# Editing a minibinder against excinuclease ABC subunit C

The target is excinuclease ABC subunit C from Hyphomicrobiales, possibly a single domain of it: MWYVYFLQLANGSIYVGSTNDLHRRFGAHQRGQVISNKPYLPVTVKSYMAVPTERQARELERYFKSGSGKVFAKKRLCSDRDQNP

The starting design is a 66-residue minibinder: QVEVEVEVEQEGGEEITEEEEETFRKIARVLARADKKNKKKKIIARLYIFSGKRVRPFRITVTISQ

The site combines a helical face with a strand edge. The binder's first helix lays T23, K26, V30, L31 and A34 across a surface that includes target Q56, E59, L60, Y63 and F72, while binder E19 and E22 form salt bridges with target R76. The binder's second strand pairs with the target's, the backbones of binder R46, Y48 and F50 hydrogen bonding to target A50, Y48 and K46, respectively.

All structures and outcomes here are computed predictions of the interface, with no experiments behind them. Edits always refer to the binder, and each candidate is built on and compared with the best design so far.

## 1. K41R

Binder K41, on the second strand, only grazes target Q56. With arginine there, the candidate scores about level with the starting design, which stays. The new side chain finds no lasting partner, suggesting that this glancing contact matters little.

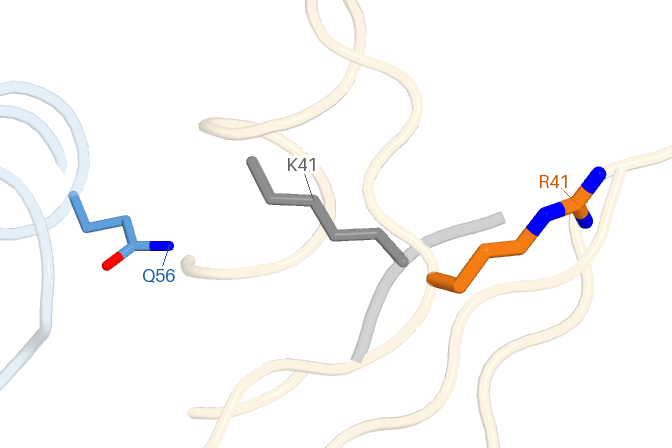
K41R beside target Q56, with the old side chain in gray, the new one in orange and the target in blue. In every panel, a dashed line is a polar contact in that particular model; a bond that most other predictions lack is treated as absent in the text.

## 2. K26L/R46Y

In the helix, binder K26 rests against target Y63 and F72. On the strand, binder R46 offers only its backbone bond to target A50. The pair is expected to help and becomes the best design so far.

L26 keeps both aromatic neighbors and adds target F64. Y46 retains the backbone bond and lies against target M1 and A50. Leucine probably suits an aromatic patch better than a charged lysine does, but either edit could supply the gain.

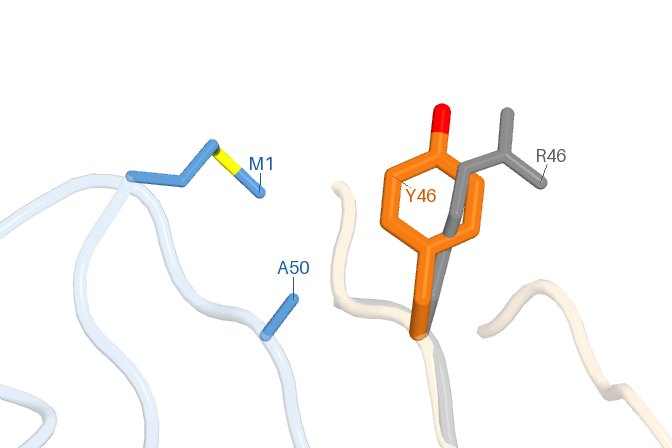
R46Y with target M1 and A50.

## 3. A45W/R56Q

Binder A45 brushes target A50 and V51, while binder R56, on the third strand, has no stable target contact. The score is essentially unchanged, and neither edit is kept. W45 reaches target M49 and V51, but binder F50 loses target S47, so the gain and loss may cancel.

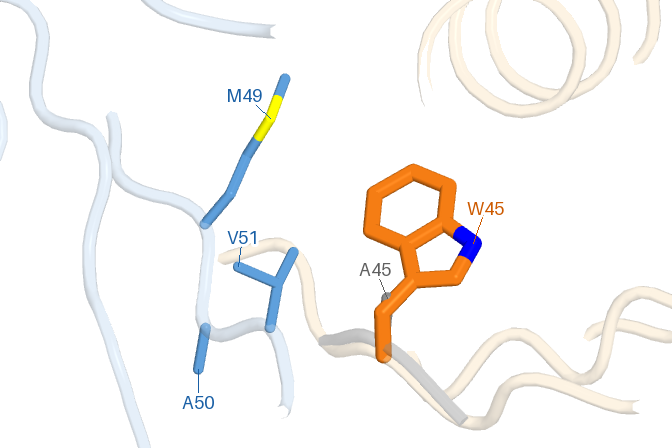
A45W alongside target M49, A50 and V51.

## 4. D35E/L47Q

Binder D35, in the helix, hydrogen bonds to target Q56, and binder L47, in the strand, sits against target L77. This candidate scores far below the best design so far and is dropped.

E35 merely skims target T53. Q47 touches target S47 and L77 and hydrogen bonds to target R76 and the L77 backbone. The whole binder shifts: its Q10 and E20 engage target R76, while its L26 and I27 lose target F72 and M49. A polar amide may disturb a nonpolar part of the interface, though the lost D35 bond could also contribute.

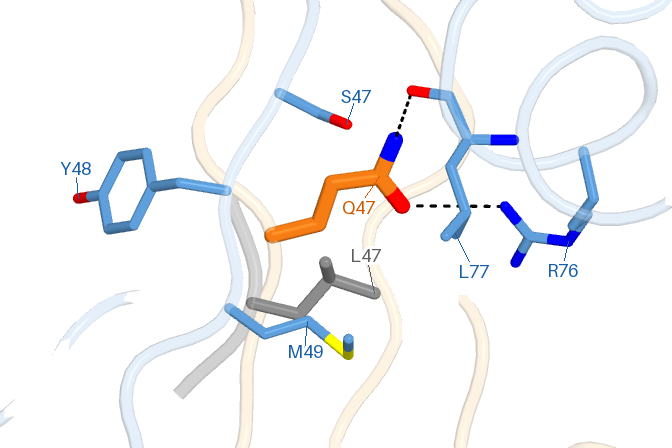
L47Q among target S47, Y48, M49, R76 and L77.

## 5. E22A/Y46M

Binder E22 forms a salt bridge with target R76, and binder Y46 covers target M1 and A50. Replacing both is expected to hurt, so they stay. Alanine cannot make the bridge, and M46 keeps only the backbone bond. Either loss could explain the decline, which occurs even though binder T23 gains contact with target R76.

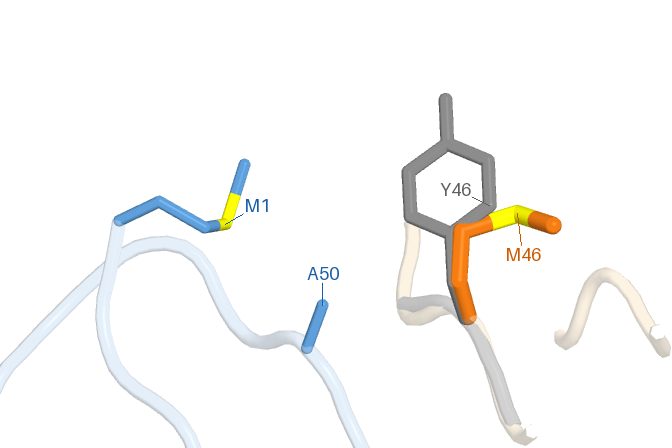
Y46M next to target M1 and A50.

## 6. F50M/R56A

Binder F50 spreads over target V45, K46, S47 and Y48, whereas binder R56 has no regular partner on the target. The result is inferior by the score and is set aside. M50 preserves the backbone bond and most neighbors but loses target S47. A flat ring plausibly covers this strand better than a flexible chain, although R56A is not ruled out.

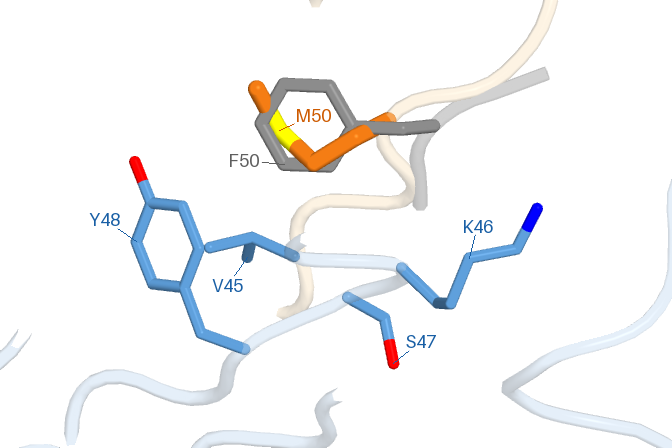
F50M against target V45, K46, S47 and Y48.

## 7. A34H/R56W

Binder A34 nestles against target R55, Q56 and E59, with a backbone hydrogen bond to that arginine. Binder R56 again starts without a partner. The candidate scores below the best design so far and is discarded.

H34 hydrogen bonds to target E59 but leaves the other neighbors, and binder D35 loses its bond to target Q56. Binder W56, E15 and E20 pick up target R81. These loop contacts apparently fail to offset the disturbed seating of the helix.

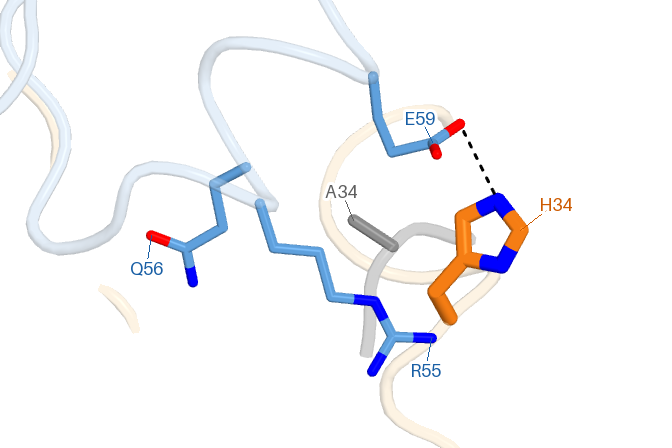
A34H facing target R55, Q56 and E59.

## 8. L47Y/S51K

Binder L47 leans on target L77, and binder S51, farther along the strand, lightly meets target D80, R81 and D82. The outcome is roughly a tie, so nothing carries forward.

Y47 contacts target S47, M49 and L77, and K51 hydrogen bonds to the backbone of target S79. Binder I49 gains target S47 and L77 as binder F50 loses the serine. Position 47 seems to have room for a larger, mostly nonpolar side chain.

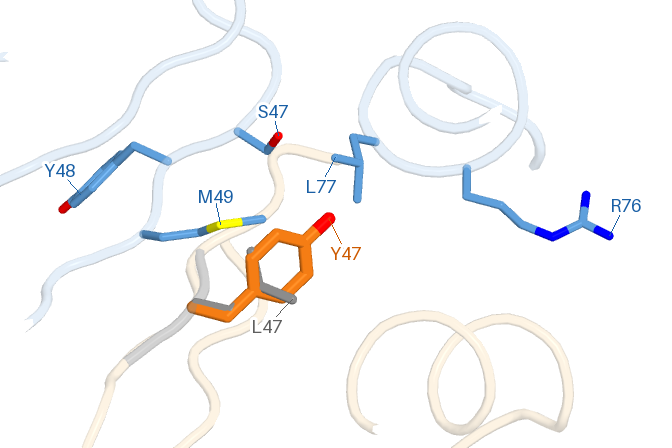
L47Y surrounded by target S47, Y48, M49, R76 and L77.

## 9. E11L

Binder E11 lies in a loop without persistent target contact. Leucine here is superior by the score, making this the best design so far. L11 does not engage the target either, so the contacts leave the gain unexplained.

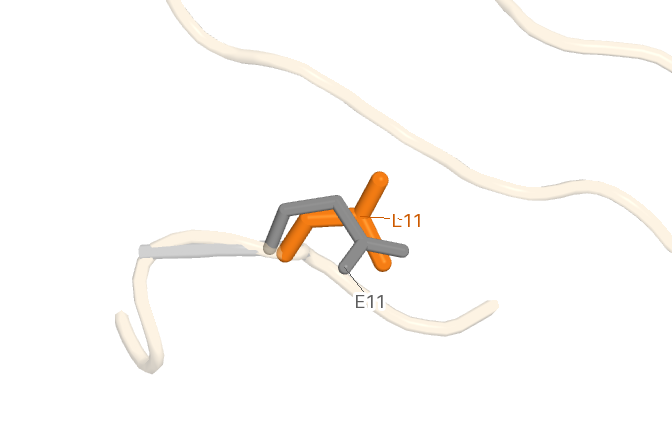
E11L, with no target residue near enough to draw.

## 10. L26A

Binder L26 fits against target Y63, F64 and F72. Trimming it to alanine is expected to hurt, and leucine is retained. A26 reaches only target F72, and binder Y46 also loses target M1. This single edit supports the idea that the aromatic patch needs enough nonpolar bulk to span it.

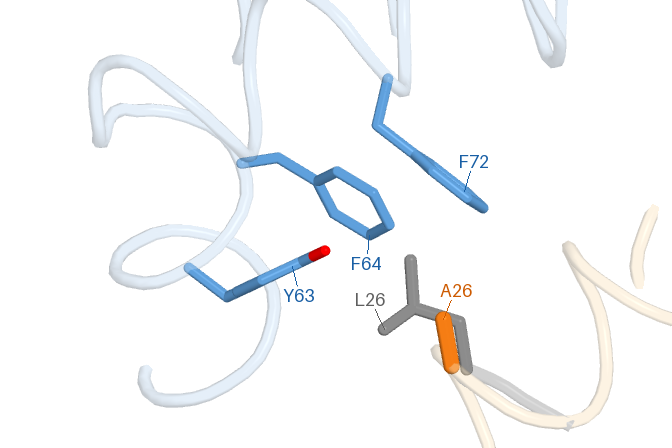
L26A with target Y63, F64 and F72.

## 11. A34L/K41R

Binder A34 now touches target Q56 and E59, and binder K41 just reaches that glutamine. The edits make no appreciable difference to the score and are not adopted. L34 keeps both neighbors and adds target R55, while R41 has no lasting contact. Since leucine fits, size alone is unlikely to explain the earlier histidine candidate.

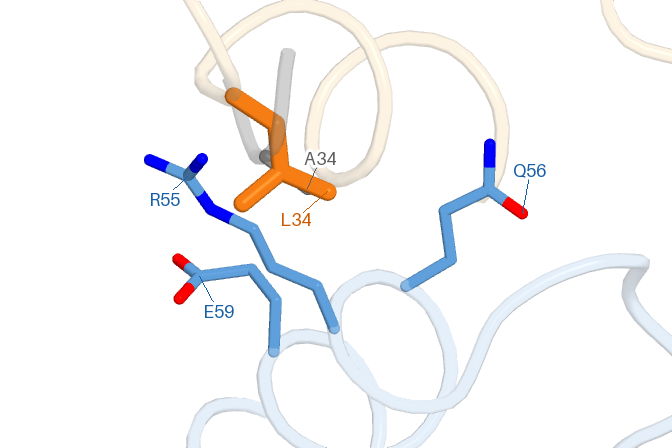
A34L beside target R55, Q56 and E59.

## 12. E22W/V30M

Both positions are in the binder's helix, where E22 pairs with target R76 and V30 sits among target E59, L60 and Y63. The candidate is far inferior by the score and is abandoned.

W22 trades the salt bridge for contact with target F72, and M30 loses target E59. Binder T23 comes off target L77, although binder E19 now bridges to target R76. Losing the acid, fitting a longer chain at position 30, or both may be responsible.

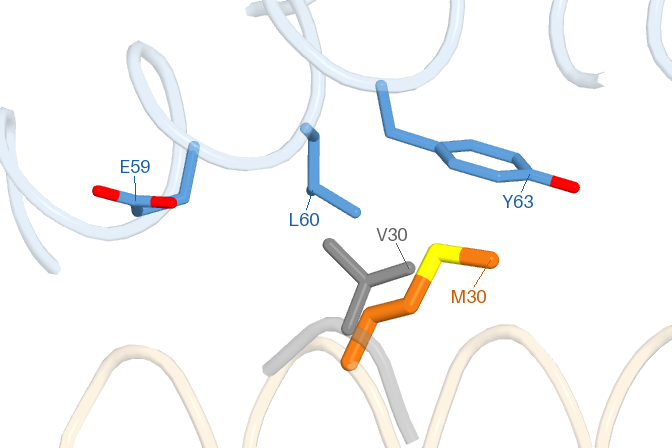
V30M among target E59, L60 and Y63.

## 13. L26Q/K53Y

Binder L26 spans target Y63, F64 and F72, while binder K53 is in a loop with no settled target contact. This pair scores below the best design so far and is not kept.

Q26 hydrogen bonds to target Y63 and still meets F72, but loses F64. Binder T23 loses target L77, and binder Y53 finds no partner. The likely reading is that a hydrogen bond does not replace leucine's nonpolar fit.

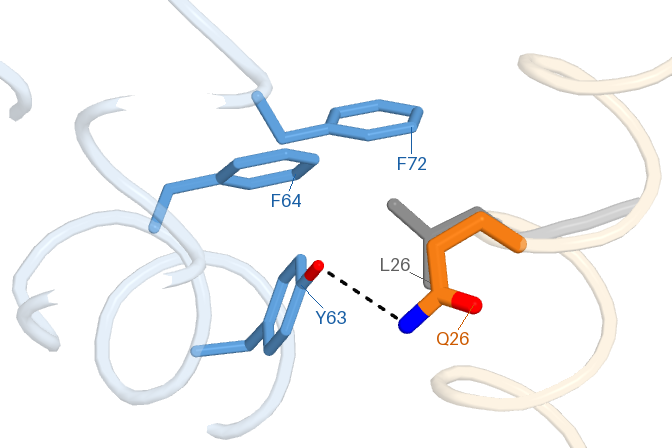
L26Q against target Y63, F64 and F72.

## 14. V2M/S51R

Binder V2, near the N terminus, does not engage the target, and binder S51 skims target D80, R81 and D82. Together the edits are expected to help, and both enter the best design so far.

R51 hydrogen bonds to the backbone of target S79 and lies along target D80, while M2 remains unengaged. A long, positive side chain plausibly suits this acidic loop. However, lysine made the same bond in a candidate that only tied, and V2M may share the credit.

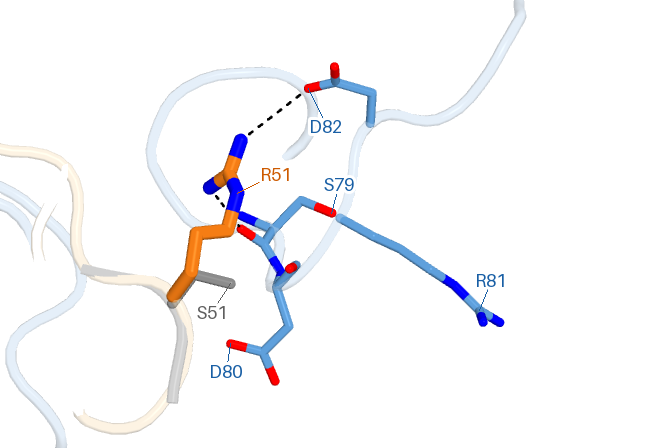
S51R near target S79, D80, R81 and D82.

## 15. F24L/R51S

Binder F24 is in the helix but has no consistent target contact, and binder R51 holds target S79 and D80. The score hardly moves, so the best design so far stands.

L24 gains no partner, S51 only brushes target D80 and R81, and binder Y46 settles against target A50. Either arginine contributes little or the other changes compensate for its loss.

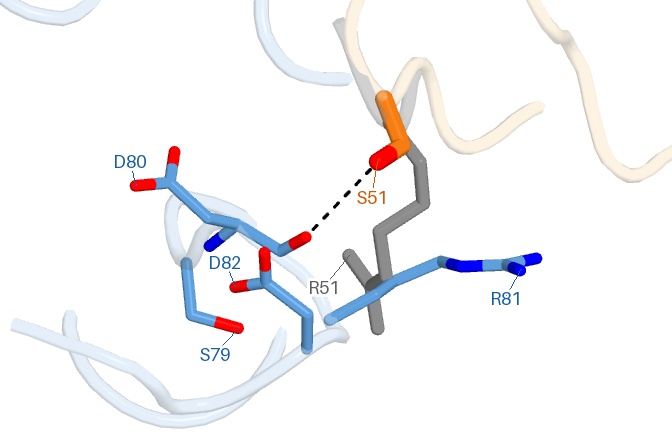
R51S with target S79, D80, R81 and D82.

## 16. E20Q/R51S

Binder E20, also in the helix, lacks a stable target partner, while binder R51 again starts against target S79 and D80. This combination is inferior by the score and is dropped.

Neither Q20 nor S51 holds on to the target. Losing the loop contacts may matter, but the same reversion was tolerated alongside F24L, so E20Q may contribute in a way the contacts do not show.

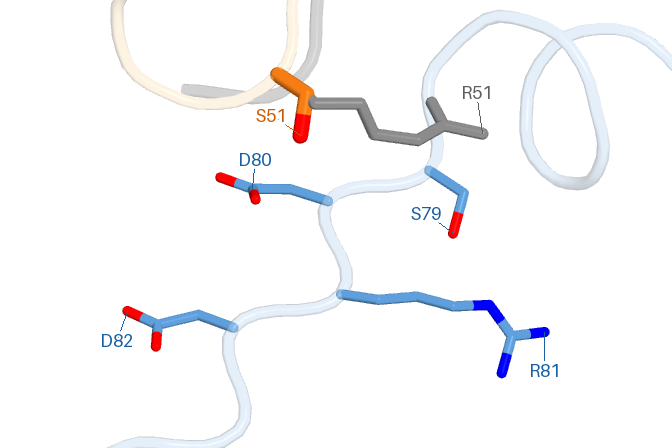
R51S beside the target stretch from S79 to D82.

## 17. K36A/K37H

Binder K36 and K37 sit in the loop after the helix, neither in sustained contact with the target. The predicted effect is neutral, and the lysines stay. A36 has no partner and H37 only grazes target R55, consistent with a peripheral role for this loop.

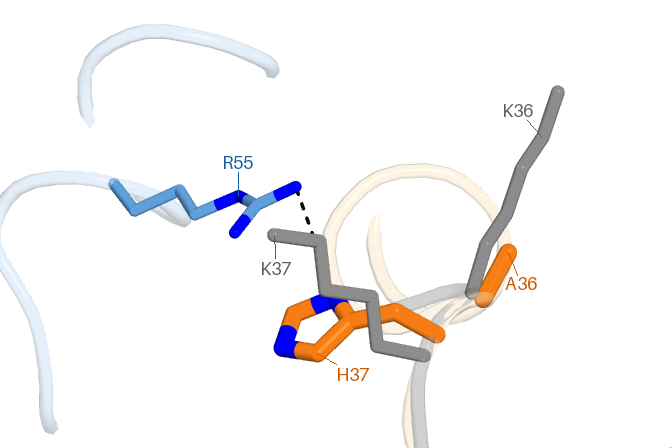
K36A/K37H near target R55.

## 18. E19Q

Binder E19 lies against target R76 and D82, which puts its negative charge close to the aspartate's. Glutamine scores on a par with it and is not carried forward. Q19 keeps target R76 but leaves D82, so relief from repulsion may be balanced by lost contact or lost attraction to the arginine.

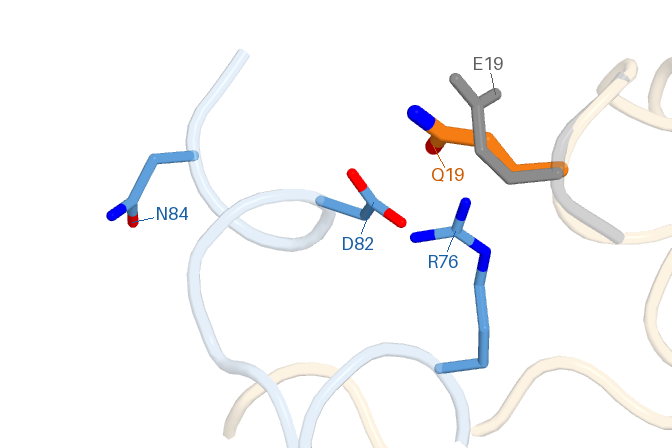
E19Q with target R76, D82 and N84.

## The final design and what the target wants

The best design overall is candidate 14: QMEVEVEVEQLGGEEITEEEEETFRLIARVLARADKKNKKKKIIAYLYIFRGKRVRPFRITVTISQ

It carries V2M/E11L/K26L/R46Y/S51R, scores far above the start and has a confidently predicted interface.

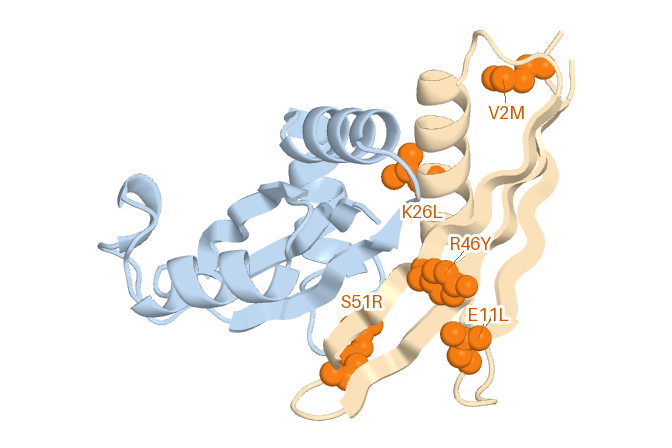
The final complex, with the target in pale blue, the binder in pale orange and side chains that differ from the start as orange spheres.

The predictions favor a helix that presents nonpolar side chains to the target's helical face. The clearest preference is for leucine at binder position 26, spanning target Y63, F64 and F72, over a small or polar residue. They also favor keeping an acid at position 22 opposite target R76, a compact valine at 30, alanine or leucine at 34, and binder D35 bonded to target Q56, though this evidence comes from paired edits.

Along the strand, the favored designs pair their backbone with target K46, Y48 and A50. They place aromatic rings at binder positions 46 and 50, and leucine or tyrosine at 47 against target L77. Arginine at 51 is a reasonable but less certain match for the acidic loop, and leucine at 11 helps the score without an evident contact.

The changes to avoid, by these predictions, are polar amides at 26 or 47 and combinations that remove the E22 salt bridge or unseat the helix around position 34. Several lower-scoring candidates gain hydrogen bonds, so weigh any new bond against the nonpolar fit it displaces.